Our starting design was a 120-residue nanobody, modelled against a DUF3168 domain-containing protein from Alphaproteobacteria.

The target sequence: MSPSVELQTAIYQLLTAPGSATMALAAGRVYDNVPGSPAFPYVSFGPSDHVEDDADGIPARVETLQLDGWTRDSGKLRGARELADAIKADLHGASFEFTTNALVQIRVRPVRVFRDPDGITGHAVVPIEATIEEV

The starting nanobody: QVQLVESGGALVQPGGSLRLSCAASGFTYPIDIMSWYRQAPGKEREWVAAISTGNGAKSYEDSVKGRFTISRDDARNTVYLQMNSLKPEDTAVYYCAREVIIFMRATLYWGQGTQVTVSS

Folding the sequences together gives this model.
Amino acid sequence: MSPSVELQTAIYQLLTAPGSATMALAAGRVYDNVPGSPAFPYVSFGPSDHVEDDADGIPARVETLQLDGWTRDSGKLRGARELADAIKADLHGASFEFTTNALVQIRVRPVRVFRDPDGITGHAVVPIEATIEEV
Amino acid sequence: QVQLVESGGALVQPGGSLRLSCAASGFTYPIDIMSWYRQAPGKEREWVAAISTGNGAKSYEDSVKGRFTISRDDARNTVYLQMNSLKPEDTAVYYCAREVIIFMRATLYWGQGTQVTVSS
């Protein structure tokens, strides 16, 4: 199973776990394909890439994946900051047992929060970096 | 087979109150969100409020916060929208929606709508 697919699955399950901080805000609205008129707040999967990071003959790679948090708070950014904090609380340093590969480390990189051009939507850019040992 | 039946739309005066109901039938899924949307004449359908059937988390569009309350009766599988302090700009067809999310994929089911008119 692809390391990228296992990472996406792990992130989804961590963000929708009962009692997770993200579940309390987004209520399971974590999308690969966002519906046409989504309820707010929600999280979507954004761009990803990877690079090889082999060490001592052990195949590994570093996956980078962007998560996007989307909020409506009359153009205020507090909601977007709170959603980003929830995502970080659920993912940074989290453990998850992959099926095929092994998750070595998952880190939330620096978050950026923007107001969308529409003036009313808050947007949190939450970069994820994961080191995965390949099998 | 998911079915959604809205009721409770009416003509009310500004400042008045109204309660909408949405009876749902069909399967229960791990992530299942009931929502209200509205569509005013000449405008796109917009989200109003949502409630998760799992943890009861509620969210509201900014223009209705403090005036509208979404709630759920789990025994009857019915969602309500209590609308207080109604304004002429709340005039719309109100739709109940059920969002079922299975592994990052959403399917939306819609009711037929109920008309709310706020005018003198």

Residues are numbered sequentially along each chain, not by an antibody scheme. However plausible they look, all the structures and binding effects here were predicted, never measured.

The nanobody sat mostly on target loops. Its CDR3 covered the target's Arg29, Tyr31 and Pro35, while CDR1 and CDR2 reached the target's Thr16 and Met23. The framework joined in, with Tyr37, Trp47 and Asp62 meeting target Ser37, Phe40 and Ser74, respectively. This was our first template, meaning the best design so far, on which replacements were made.

## Design 1: M104F

We began in CDR3, where Met104 nestled among target Gln8, Tyr12, Tyr31, Asp32 and Phe45, sharing a backbone hydrogen bond with Asp32. M104F was predicted to be very harmful. No reliable pose emerged, perhaps because a rigid ring could not fit where flexible methionine had.

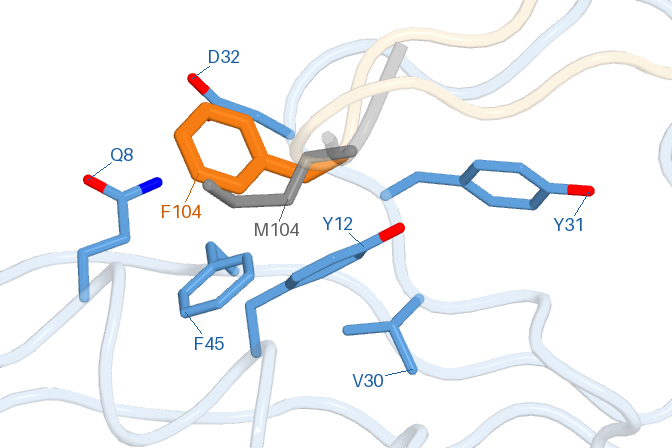
M104F beside target Tyr12, Tyr31 and Phe45, with the old side chain gray, the new one orange and target residues blue. The close-ups each come from a single predicted structure, whose polar contacts are dashed; a bond that most other predictions lack is treated as absent in the text.

## Design 2: E99W

Glu99, also in CDR3, lay against target Tyr31 and hydrogen-bonded to it. With E99W, the nanobody was expected to be a far weaker binder. Its placement became uncertain; tryptophan probably sacrificed the bond and crowded the site.

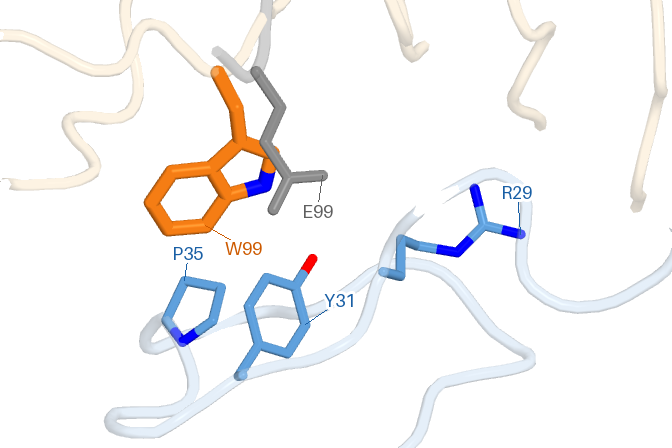
E99W laid onto the template's pose, near target Arg29, Tyr31 and Pro35.

## Design 3: M104I

M104I returned to the methionine lying among the target's aromatic rings. This replacement was predicted to be severely harmful, and it left no trustworthy pose. Isoleucine is hydrophobic and similar in size, so its branched shape was the likely problem.

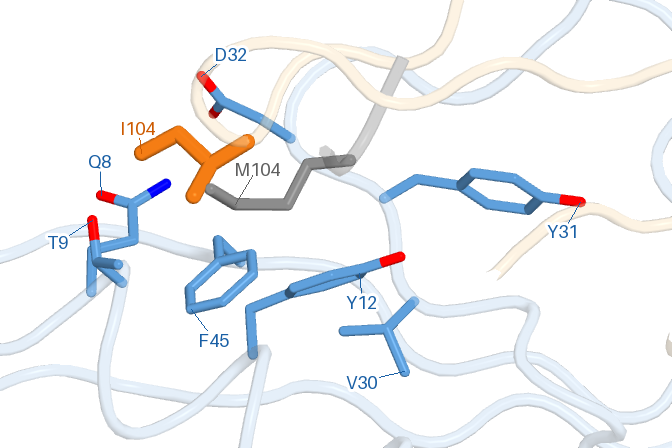
M104I among target Gln8, Tyr12, Tyr31 and Phe45.

## Design 4: N55L

Over in CDR2, Asn55 hydrogen-bonded to the backbone of target Met23. N55L was expected to give a weaker binder. Leucine still rested on that methionine, but its nonpolar contact apparently did not repay the lost bond.

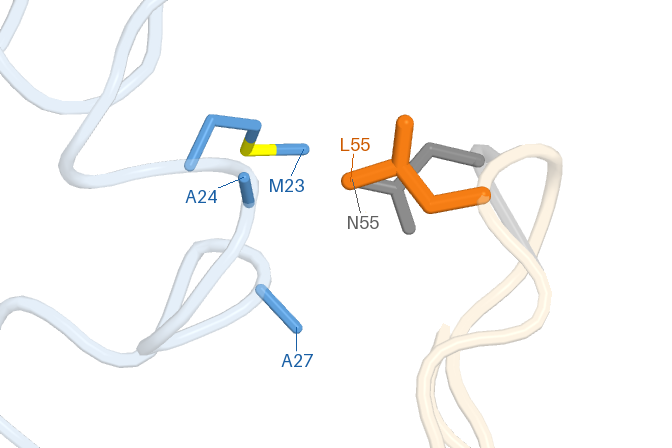
N55L beside target Met23, Ala24 and Ala27.

## Design 5: S59D

Ser59 of CDR2 made a hydrogen bond to the backbone of target Phe40. S59D was predicted to be highly harmful. The complex could not be modelled with confidence, possibly because a negative charge suited that backbone much less than a small hydroxyl did.

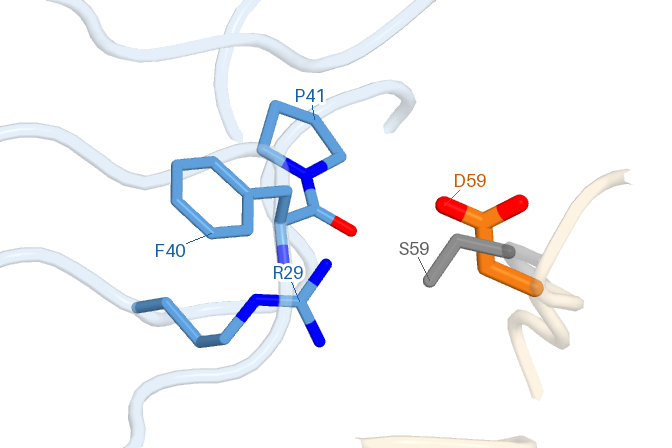
S59D near target Arg29, Phe40 and Pro41.

## Design 6: I31D and M104F

Here I31D changed a CDR1 residue touching target Thr16 and Gly28, while M104F again changed the methionine beside target Tyr12. The result was expected to be a much weaker binder, and had no dependable pose. M104F alone had done as much, so we learned little about the aspartate.

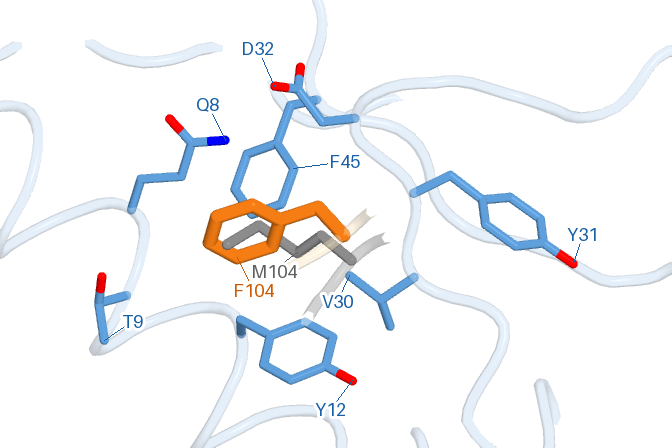
M104F in this design, with target Tyr12, Tyr31, Asp32 and Phe45.

## Design 7: S52F

Ser52 in CDR2 only grazed target Ala27. The replacement S52F was predicted to be very harmful. There was no convincing pose to inspect, but the position may have had room only for something small.

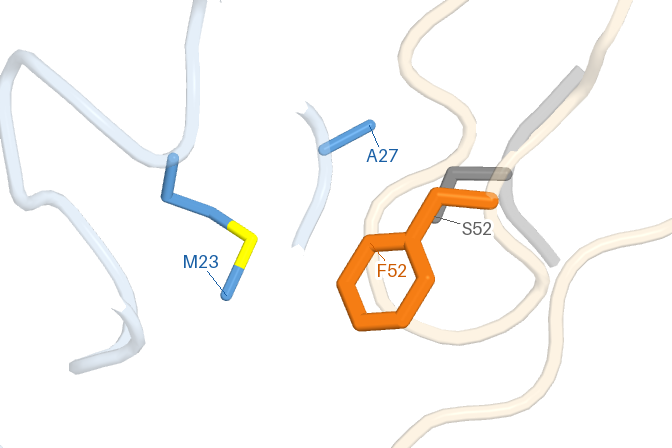
S52F near target Met23 and Ala27.

## Design 8: L108F

Back in CDR3, Leu108 leaned on target Pro35. L108F was predicted to be helpful, and this design became the template. Phenylalanine kept the same partner, although the binder's Glu99 stopped packing against target Tyr31. Aromatic faces often pair well with proline rings, which may explain the gain.

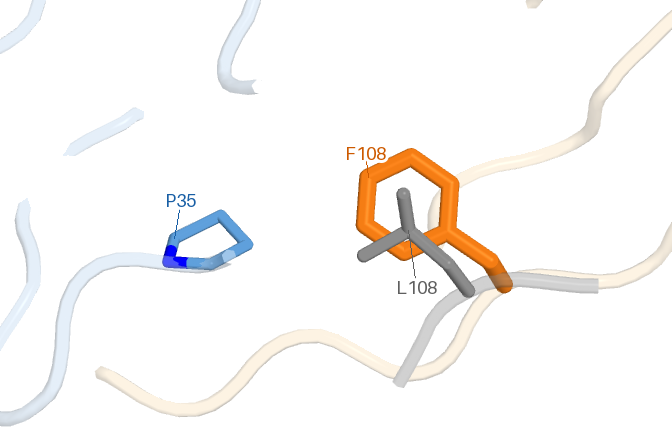
L108F beside target Pro35.

## Design 9: F103I and M104V

F103I and M104V changed CDR3 neighbours, the first touching target Thr9 and Tyr12, the second lodged among the target's aromatic rings. Together they were expected to make a far weaker binder. No pose was credible. Valine plausibly shared isoleucine's shape problem at 104, but neither replacement was tried alone.

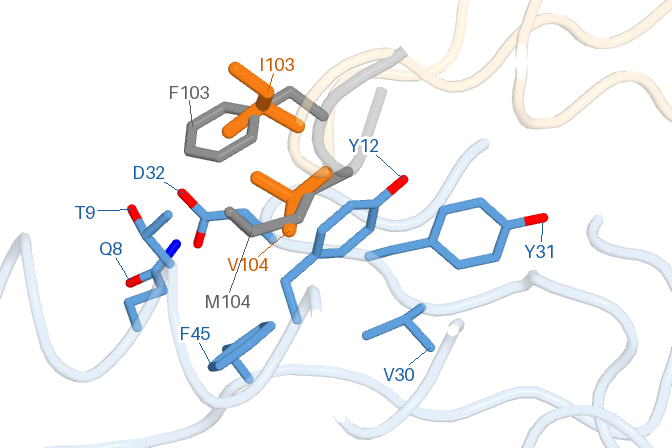
F103I and M104V with target Thr9, Tyr12, Tyr31 and Phe45.

## Design 10: K58A and F108L

K58A removed a CDR2 lysine with no lasting target contact, and F108L restored leucine in place of the ring on target Pro35. The pair was predicted to be harmful. Leucine now only brushed the proline, though the binder's Arg45 gained a backbone hydrogen bond to target Ser37. Given Design 8, losing the ring was the likelier cause.

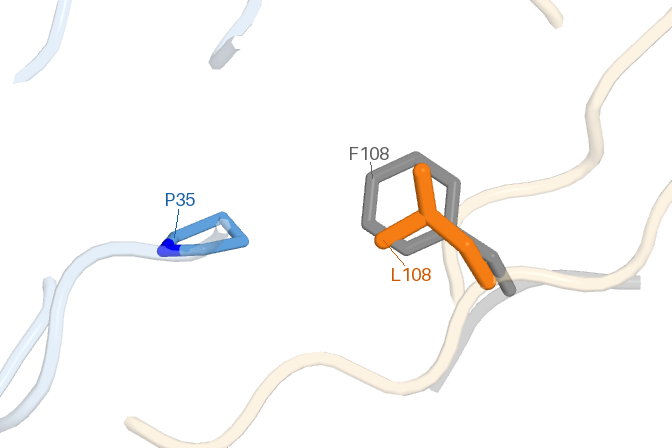
F108L next to target Pro35.

## Design 11: I33P

Ile33 of CDR1 rested against target Arg29. A much weaker binder was expected from I33P. Proline scarcely reached target Ala27 and Arg29, and the binder also lost Ile31's packing and Asn55's hydrogen bond. Proline's constrained backbone may have shifted both CDR1 and CDR2.

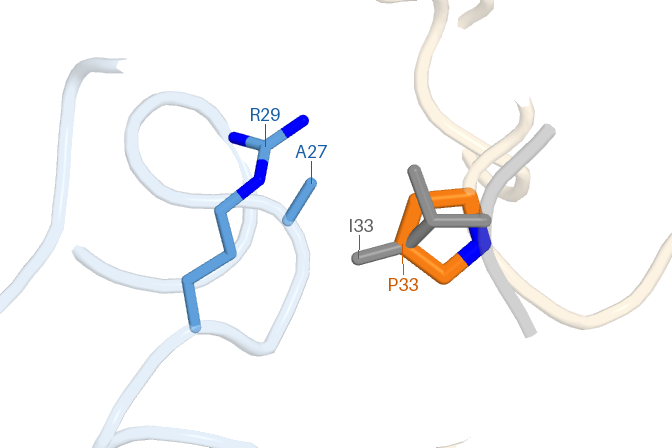
I33P with target Ala27 and Arg29.

## Design 12: I31N

I31N put a polar side chain where the binder's isoleucine met target Thr16 and Gly28. It was predicted to be harmless but offered no gain, so the template stayed. Asparagine merely skimmed target Met23, suggesting that the original contacts contributed little.

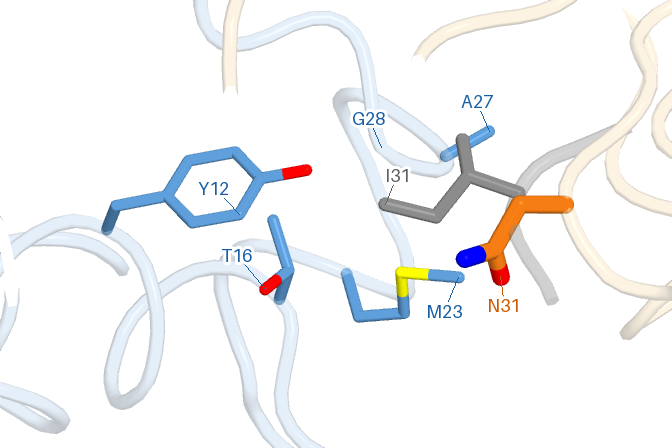
I31N near target Thr16, Met23 and Gly28.

## Design 13: F108V

F108V exchanged the binder's ring on target Pro35 for a short, branched side chain. This design was expected to be a far weaker binder. Valine held no consistent contact, although the binder's Glu99 packed against target Tyr31 again. Reach seemed to matter, with phenylalanine ahead of leucine and valine last.

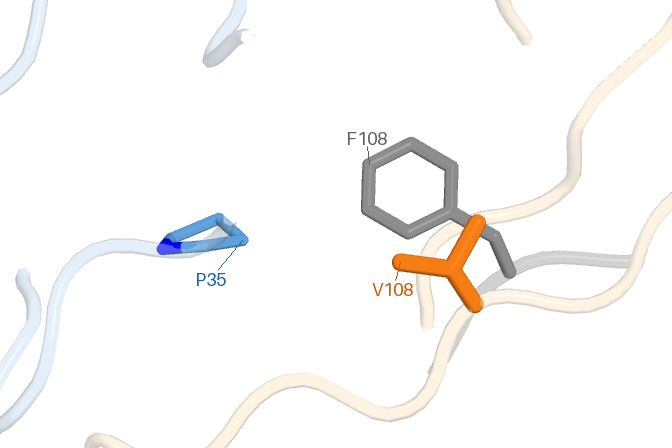
F108V shown with target Pro35.

## Design 14: A106G

In the template, Ala106 of CDR3 made only glancing contact with target Tyr31. A106G was predicted to be helpful and was carried forward. Glycine touched that tyrosine just as lightly, so the contacts offered no explanation; extra backbone freedom may have let the loop settle.

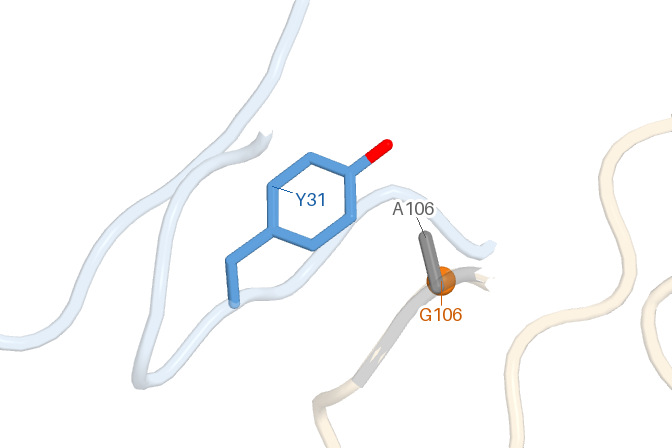
A106G beside target Tyr31.

## Design 15: T53R and G54V

T53R and G54V enlarged two CDR2 residues, neither in regular contact with the target. This design was expected to be a stronger binder and became the template. Arginine found no stable partner, and valine just grazed target Met23. Those contacts hardly explained the gain, and neither replacement could be credited alone.

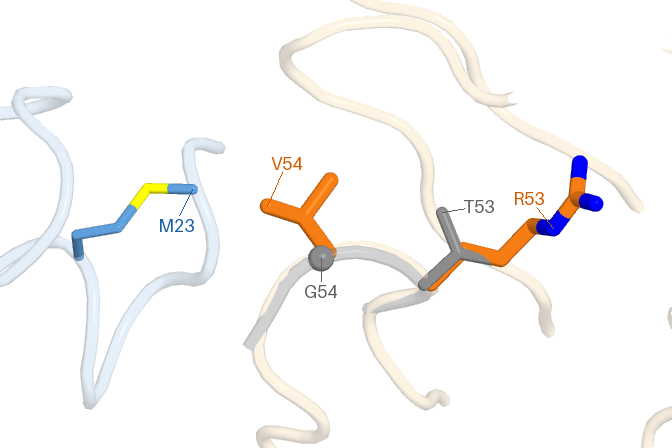
T53R and G54V with target Met23.

## The best design overall

Design 15, carrying T53R, G54V, A106G and L108F, ranked highest and was expected to be a far stronger binder than the start.

Its sequence: QVQLVESGGALVQPGGSLRLSCAASGFTYPIDIMSWYRQAPGKEREWVAAISRVNGAKSYEDSVKGRFTISRDDARNTVYLQMNSLKPEDTAVYYCAREVIIFMRGTFYWGQGTQVTVSS

Its confidently modelled interface kept most of the original contacts. In addition, framework Lys65 formed a salt bridge with target Asp73 and a hydrogen bond to the backbone of target Arg72.

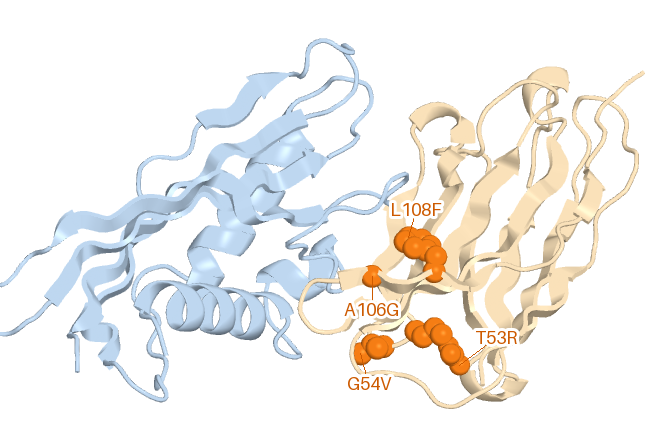
The final complex, with the target pale blue, the binder pale orange and side chains differing from the start as orange spheres.

## What this target wanted

So what should we take away? In the binder's CDR3, the predictions favored flexible, unbranched methionine at 104 among the target's aromatic rings, an aromatic face at 108 on target Pro35, and hydrogen-bonding glutamate at 99 beside target Tyr31. In CDR2, they favored small, neutral, polar side chains at 55 and 59 for bonding to the target's backbone. They also preferred the binder with Gly106 and with the Arg53 and Val54 pair, for less obvious reasons, and tolerated asparagine at 31.

What they disfavored in the binder was a ring or a branch at 104, bulky aromatics at 52 or 99, proline at 33, leucine at 55, aspartate at 59, and smaller aliphatic side chains at 108.